Q: The target is the N-acetyltransferase domain of YdfB, an uncharacterized Bacillus subtilis protein: LVLKRIDEDIISHSTAFNSAYYEEYWNSVSQFASKGFGFAVLHGNHVVSECTSIFLGHNRAEMDIYTLEEYRGLGLAYCVANRFIAFCMENGIVPSWDCDICNNSSIALAAKLGFKTVTEYTIYYSG

The starting design is a 65-residue minibinder: MRILGQREGNEVELYDLDNTEFTIVDLNDPPPEDIETLRALGIIPYPDGKIADKPRRQMVRQRLV

Modelled complex:
Amino acid sequence: LVLKRIDEDIISHSTAFNSAYYEEYWNSVSQFASKGFGFAVLHGNHVVSECTSIFLGHNRAEMDIYTLEEYRGLGLAYCVANRFIAFCMENGIVPSWDCDICNNSSIALAAKLGFKTVTEYTIYYSG
Amino acid sequence: MRILGQREGNEVELYDLDNTEFTIVDLNDPPPEDIETLRALGIIPYPDGKIADKPRRQMVRQRLV
Repeated sequence: LVLKRIDEDIISHSTAFNSAYYEEYWNSVSQFASKGFGFAVLHGNHVVSECTSIFLGHNRAEMDIYTLEEYRGLGLAYCVANRFIAFCMENGIVPSWDCDICNNSSIALAAKLGFKTVTEYTIYYSG
Repeated sequence: MRILGQREGNEVELYDLDNTEFTIVDLNDPPPEDIETLRALGIIPYPDGKIADKPRRQMVRQRLV
């Protein structure tokens, strides 16, 4: 297993955070490559766990994380999330863990990584 | 335009997914240029019972840092 920074080549080997994903959140893979950042764990040529930035602004980056079902329970999400957090600290970016108020498993992982709840808000989405 | 609003009280952070732009709006004095965006999100009502062009969703989230 190898941990690497996400680039266009890694995106081409991802089934979860693929080109369509980056088109959704960043308008294009190219714009993500220019403005965003993320990290992935690979097994051979396959992306098995990844953590990427979404809704980047005001020196805050929301984390989005996915691990392939067959690779869960191995600490990979913790590993890739820690690398993401380290990158944020190195670059003066505040990593943000945002989730549904009822998502207890997500909250538990965030707490393990040292996150603490700072606010509740309503998200509004059009489109 | 694909838009996202994160509202806490009378403050809304607006994110334009197409242009990756992030602005802050005070609902007590919203800039005129943001009114249609706020309506499209369902944060303020359309006049005269107009309906939105696109589906609208909302949910409560928590932010951990």

Where do they meet?

A: The binder's first and fourth strands pair with the target's last strand, around Tyr121 to Tyr125, and the fourth also pairs with target Trp97 and Cys99. The binder's middle strands cover the target loop from Phe55 to His58. All structures and effects here are computed, not measured, with each effect coming from a comparison of predicted interfaces.

Q: What happens with T20Y and I43F together?

A: The variant is a far poorer predicted binder. Originally, binder Thr20 rests against target Trp26 and hydrogen-bonds to Lys35, while binder Ile43 touches target Tyr124. With both enlarged to aromatics, the binder cannot be placed reliably, and neither substitution can be blamed alone.

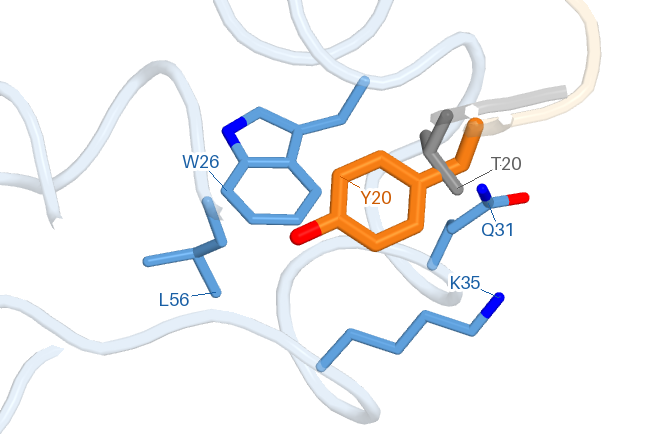
T20Y is shown with the old side chain gray, the new one orange, and target Trp26, Gln31, Lys35 and Leu56 blue. Only one of the repeated predictions is pictured each time, with dashes for its possible hydrogen bonds; the description keeps to bonds found in a majority of the models.

Q: And I3Y?

A: It is predicted to weaken binding. Binder Ile3 only grazes target Ser126, whereas the tyrosine's backbone hydrogen-bonds to it. However, binder Arg2, Pro55 and Arg57 lose hydrogen bonds to the target backbone, which may outweigh that gain.

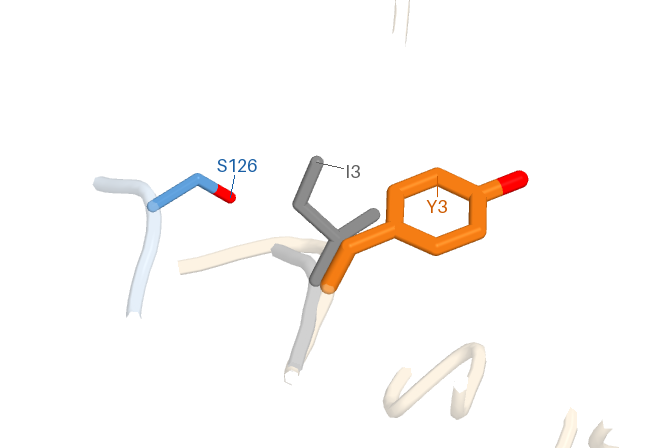
I3Y is shown beside target Ser126.

Q: What about Q62N, in the fourth strand?

A: The calculation strongly disfavors it. The shorter amide keeps its backbone pairing with target Cys99 and picks up Asp100 and Val118, but gives up packing against Ile107 and a hydrogen bond to Thr117. Leaving those two target residues may be the cost.

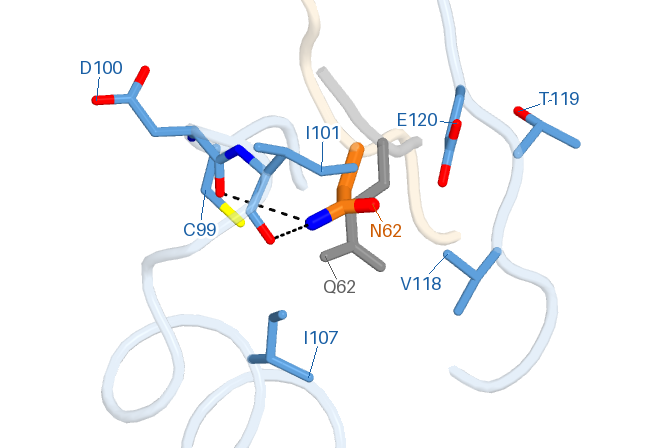
Q62N appears among target Cys99, Asp100, Ile101, Ile107 and Val118.

Q: How does L4V fare?

A: It is predicted to weaken binding greatly. Leu4, in the binder's first strand, lies against target Phe55, Ile123 and Tyr125. The valine variant has no dependable modelled arrangement, so there are no new contacts to explain the drop.

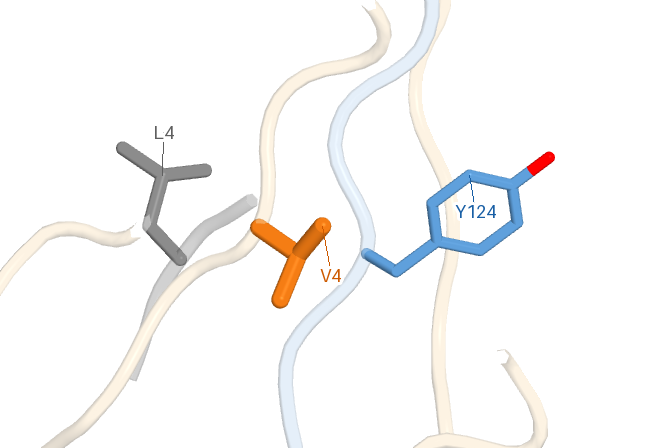
L4V is shown near target Tyr124, with the old binder laid onto the new pose.

Q: And R7Q with T20N?

A: This is a much poorer predicted binder. Binder Arg7 normally pairs with the backbone of target Thr122 and leans on Tyr124, while binder Thr20 meets target Trp26 and Lys35. With the two amides, the binder's placement is uncertain, and so is the cause.

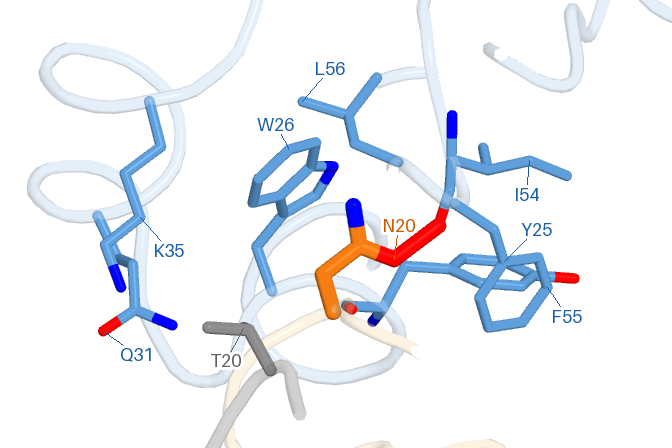
T20N is shown with target Tyr25, Trp26, Gln31, Lys35 and Phe55.

Q: What does L64I do, near the binder's end?

A: It is predicted to strengthen binding, and this variant becomes the working design. Leu64 contacts target Trp97, Phe115, Lys116 and Thr117, whereas isoleucine sits against the hydrophobic pair Ile85 and Phe115.

The binder's fourth strand also slides by two residues in the model. Its Val60 takes over from Gln62 opposite target Cys99, its Arg61 inherits Arg63's salt bridge to target Asp98, and its Arg63 moves beside target Val94. The gain may owe as much to this new register as to the isoleucine's own packing.

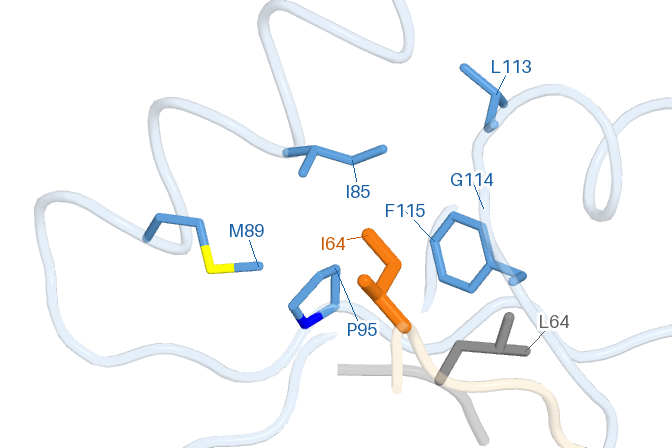
L64I is shown near target Ile85, Met89 and Phe115, with the old binder laid onto the new pose.

Q: From there, what about R2L, G5M and V60M?

A: Together they are strongly disfavored by the calculation. Binder position 2 trades a hydrogen bond to target Glu24 for packing on Phe55 and Tyr125. Binder Met5 touches target Tyr124 but lacks glycine's backbone bond to it, while binder Met60 keeps most of valine's contacts. Binder Ile3 also loses its bonds to target Ser126, suggesting that the first strand's pairing frays.

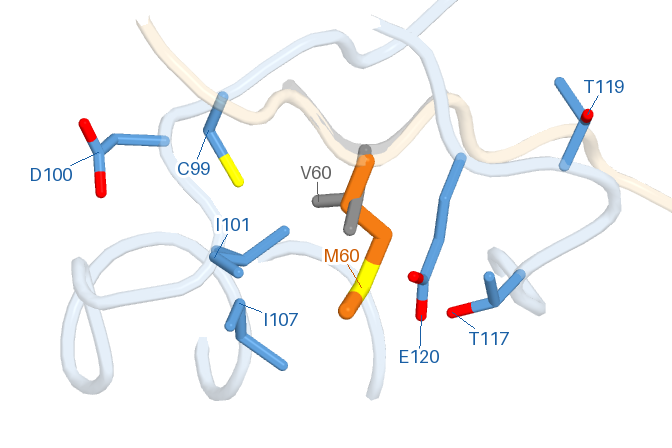
V60M appears with target Cys99, Ile101, Ile107 and Thr117.

Q: And L4V, E8A and R63L together?

A: The variant is a better predicted binder, and all three enter the working design. Binder Leu63 keeps arginine's packing on target Val94, Ser96 and Val118 without putting a positive charge beside Arg60, a plausible benefit. Binder Ala8 gives up a hydrogen bond to target Thr119, and binder Val4 covers target Phe55, Ile123 and Tyr125. No substitution is isolated, but L4V, so costly in the starting design, is accommodated in this setting.

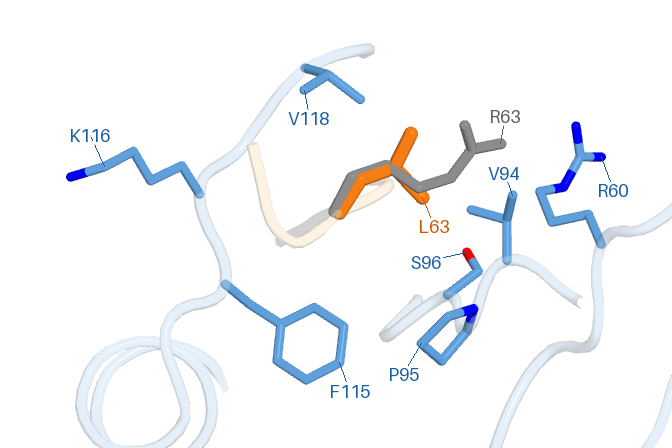
R63L is shown with target Arg60, Val94, Ser96 and Val118.

Q: What comes of K54L with R61E?

A: The pair is predicted to weaken binding. Binder Leu54 adds packing on target Ser126. At binder position 61, glutamate gains a salt bridge to target Arg60 but faces the like charge of Asp98, arginine's former partner. That may be a poor exchange, though the two substitutions are not separated.

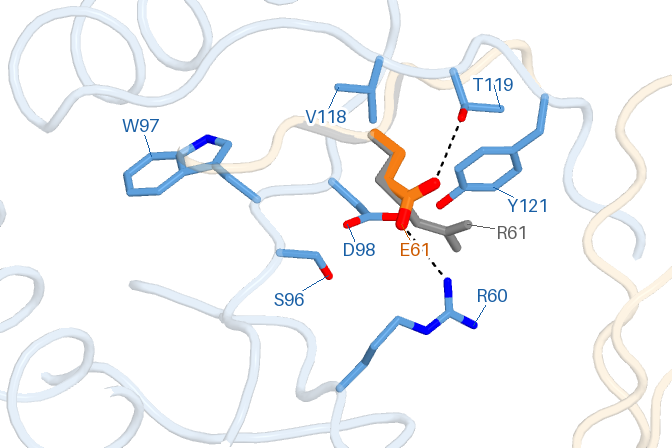
R61E is shown with target Arg60, Asp98, Val118 and Tyr121.

Q: How about G5V, F22R and G42R?

A: They make a far poorer predicted binder. Binder Val5 keeps the backbone bond to target Tyr124, and binder Arg42 finds no lasting partner. Binder Phe22 lies on target Gly57 and His58; arginine there hydrogen-bonds to that loop but approaches target Arg60. Repulsion between the two arginines could contribute.

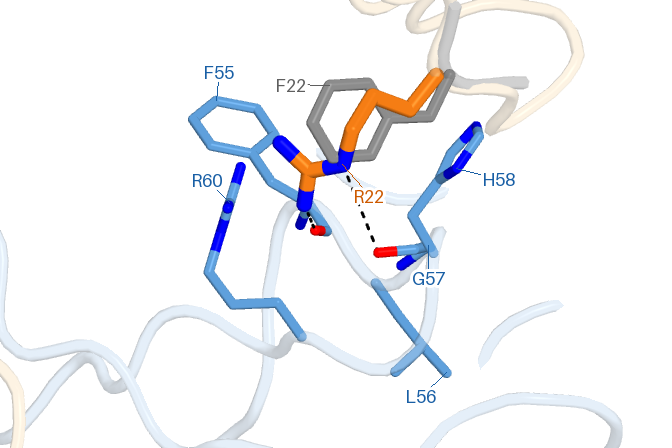
F22R appears beside target Phe55, Gly57, His58 and Arg60.

Q: And V4Y, Q6Y and L63E?

A: Predicted binding is about the same, so the working design stays. Binder Tyr4 covers the same patch as valine, and Tyr6 extends from target Tyr121 to Phe55 and Ile123. Binder Glu63 keeps the backbone bond to target Lys116 but loses Ser96. Gains and losses may cancel.

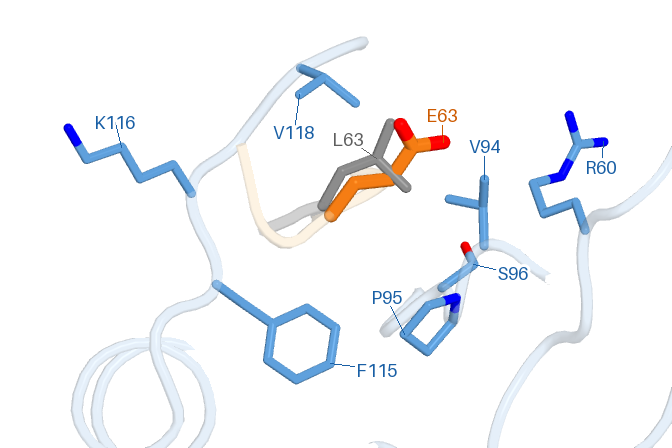
L63E is shown with target Arg60, Val94, Ser96, Lys116 and Val118.

Q: What does Y15I do alone?

A: It leaves predicted binding essentially unchanged and is not kept. Either side chain on the binder's second strand reaches target Phe55, suggesting that this contact does not require a ring.

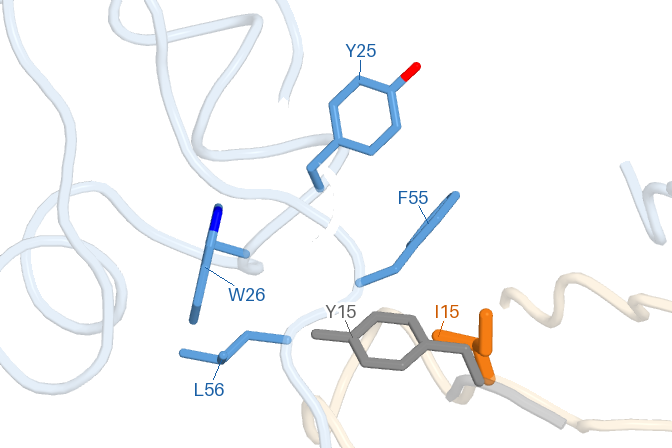
Y15I appears near target Tyr25, Trp26, Phe55 and Leu56.

Q: What about R2K, R7I and E13Q?

A: The calculation disfavors them heavily. Binder Lys2 forms a salt bridge with target Glu24, and binder Ile7 preserves the pairing with target Thr122. At binder position 13, the salt bridge to target Arg60 becomes a hydrogen bond. Losing that charge pair is a possible cause, but it is not tested alone.

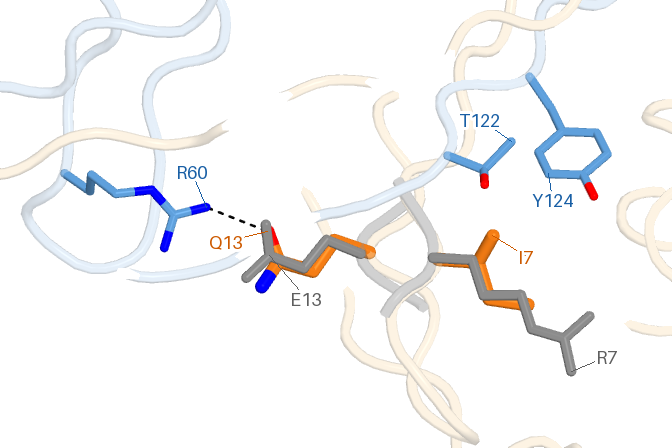
R7I and E13Q are shown with target Arg60, Thr122 and Tyr124.

Q: And R61D with L63I?

A: These are predicted to weaken binding sharply. Binder Ile63 keeps leucine's contacts. Binder Asp61 bridges to target Arg60 but sits near the negative Asp98, as glutamate does. Both acidic variants carry another substitution, yet together they suggest that this position is better spent pairing with target Asp98.

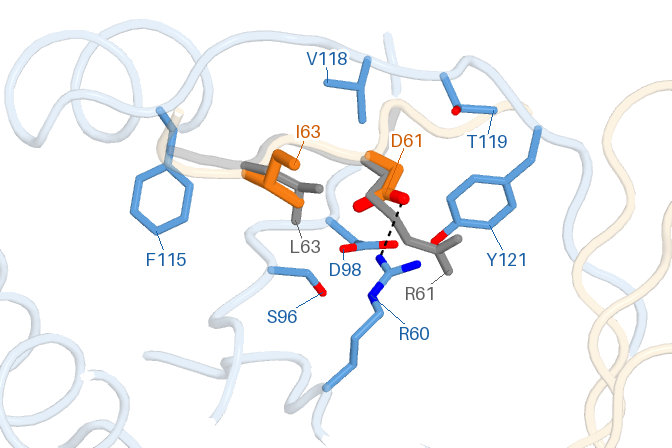
R61D and L63I appear with target Arg60, Ser96, Asp98 and Val118.

Q: How do Y15M, L17M and G42I fare?

A: The result is a much poorer predicted binder. Binder Met15 still touches target Phe55, but binder position 17 leaves that ring and bonds through its backbone to target Asn27. Binder Ile42 makes no stable contact. Hydrogen bonds from binder Arg2 and Ile3 also vanish, so the damage may be spread across the interface.

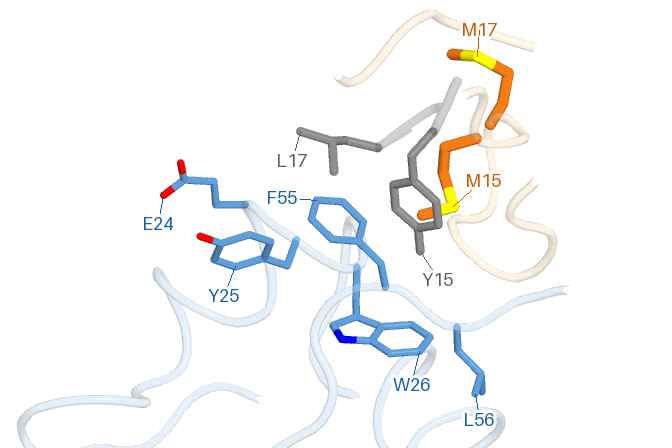
Y15M and L17M are shown near target Glu24, Tyr25, Trp26 and Phe55.

Q: What about R2L, V4F and M59R?

A: This set is disfavored by the calculation. Binder Leu2 loses the hydrogen bond to target Glu24, while binder Phe4 keeps valine's partners. Binder Arg59 retains much of methionine's packing and adds salt bridges to target Glu62 and Asp100. Those contacts look attractive and do not readily explain the decline.

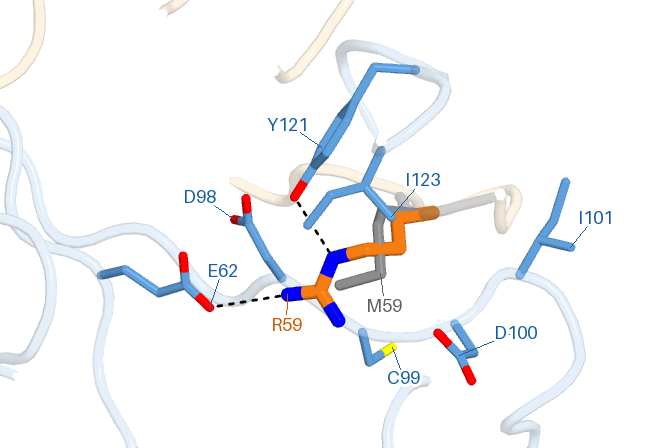
M59R appears among target Glu62, Asp98, Asp100, Tyr121 and Ile123.

Q: And Q6K with F22E?

A: They are predicted to strengthen binding slightly, and both join the working design. Where binder Gln6 touches only target Tyr121, lysine also lies along Phe55 and Ile123 and forms salt bridges with Glu62 and Asp98. Binder Glu22 stays against target Gly57, hydrogen-bonds to His58 and bridges to Arg60. Both complement nearby charges, so either could supply the small gain.

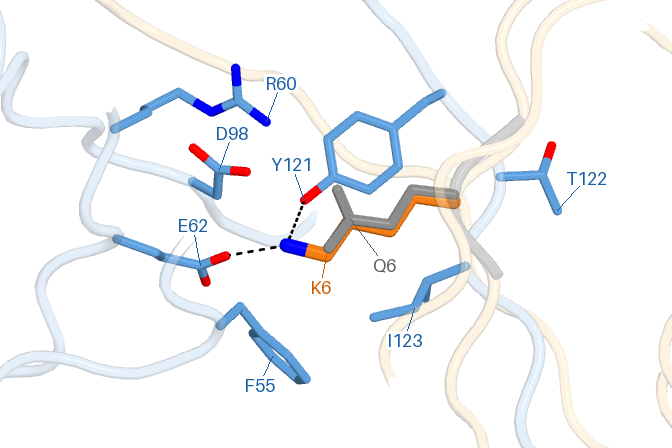
Q6K is shown with target Phe55, Glu62, Asp98, Tyr121 and Ile123.

Q: What happens with E13W and E22Y?

A: The calculation has no real preference, and the working design stands. Both binder glutamates lose their salt bridges to target Arg60. In exchange, tryptophan meets target His58, and tyrosine covers Phe55, Gly57 and His58. Aromatic packing may compensate for the lost charge pairs.

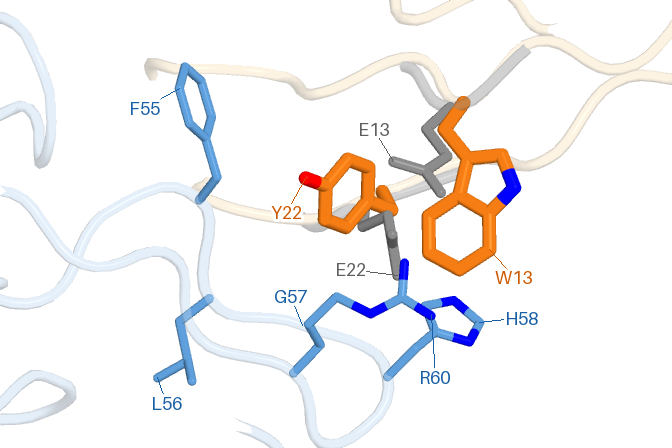
E22Y and E13W appear with target Phe55, Gly57, His58 and Arg60.

Q: Which design comes out best overall?

A: The one carrying L4V, Q6K, E8A, F22E, R63L and L64I, a far better predicted binder than the start: MRIVGKRAGNEVELYDLDNTEETIVDLNDPPPEDIETLRALGIIPYPDGKIADKPRRQMVRQLIV

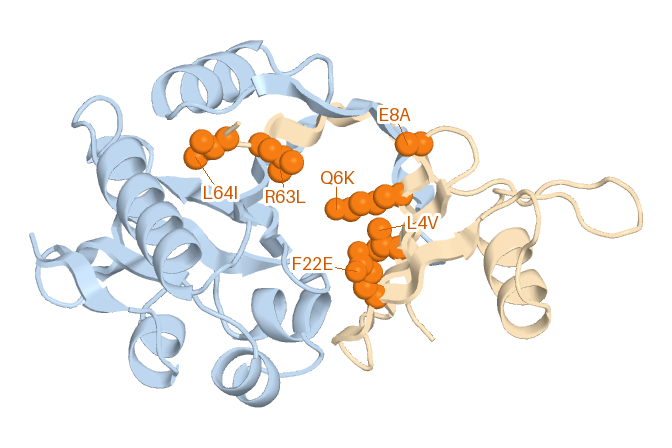
The whole final complex is shown with the target pale blue, the binder pale orange, and side chains that differ from the start as orange spheres.

Q: So what does this target want from a binder?

A: The predictions favor intact backbone pairing along the binder's first and fourth strands, supported by hydrophobic side chains. In the shifted register, binder Met59 lies on target Tyr121 and Ile123, binder Val60 on target Ile101 and Ile107, binder Leu63 on target Val94 and Val118, and binder Ile64 on target Ile85 and Phe115. Binder positions 4, 15 and 17 cover target Phe55, with some freedom of shape at 15 and, depending on context, at 4.

They also favor positive residues at binder positions 6 and 61, near target Asp98, and either glutamates or aromatics at 13 and 22, near target His58 and Arg60. Variants with an acid at binder position 61, arginine at 22, glutamine at 13 or a larger residue replacing Gly5 are disfavored, although each of those warnings rests on combined substitutions.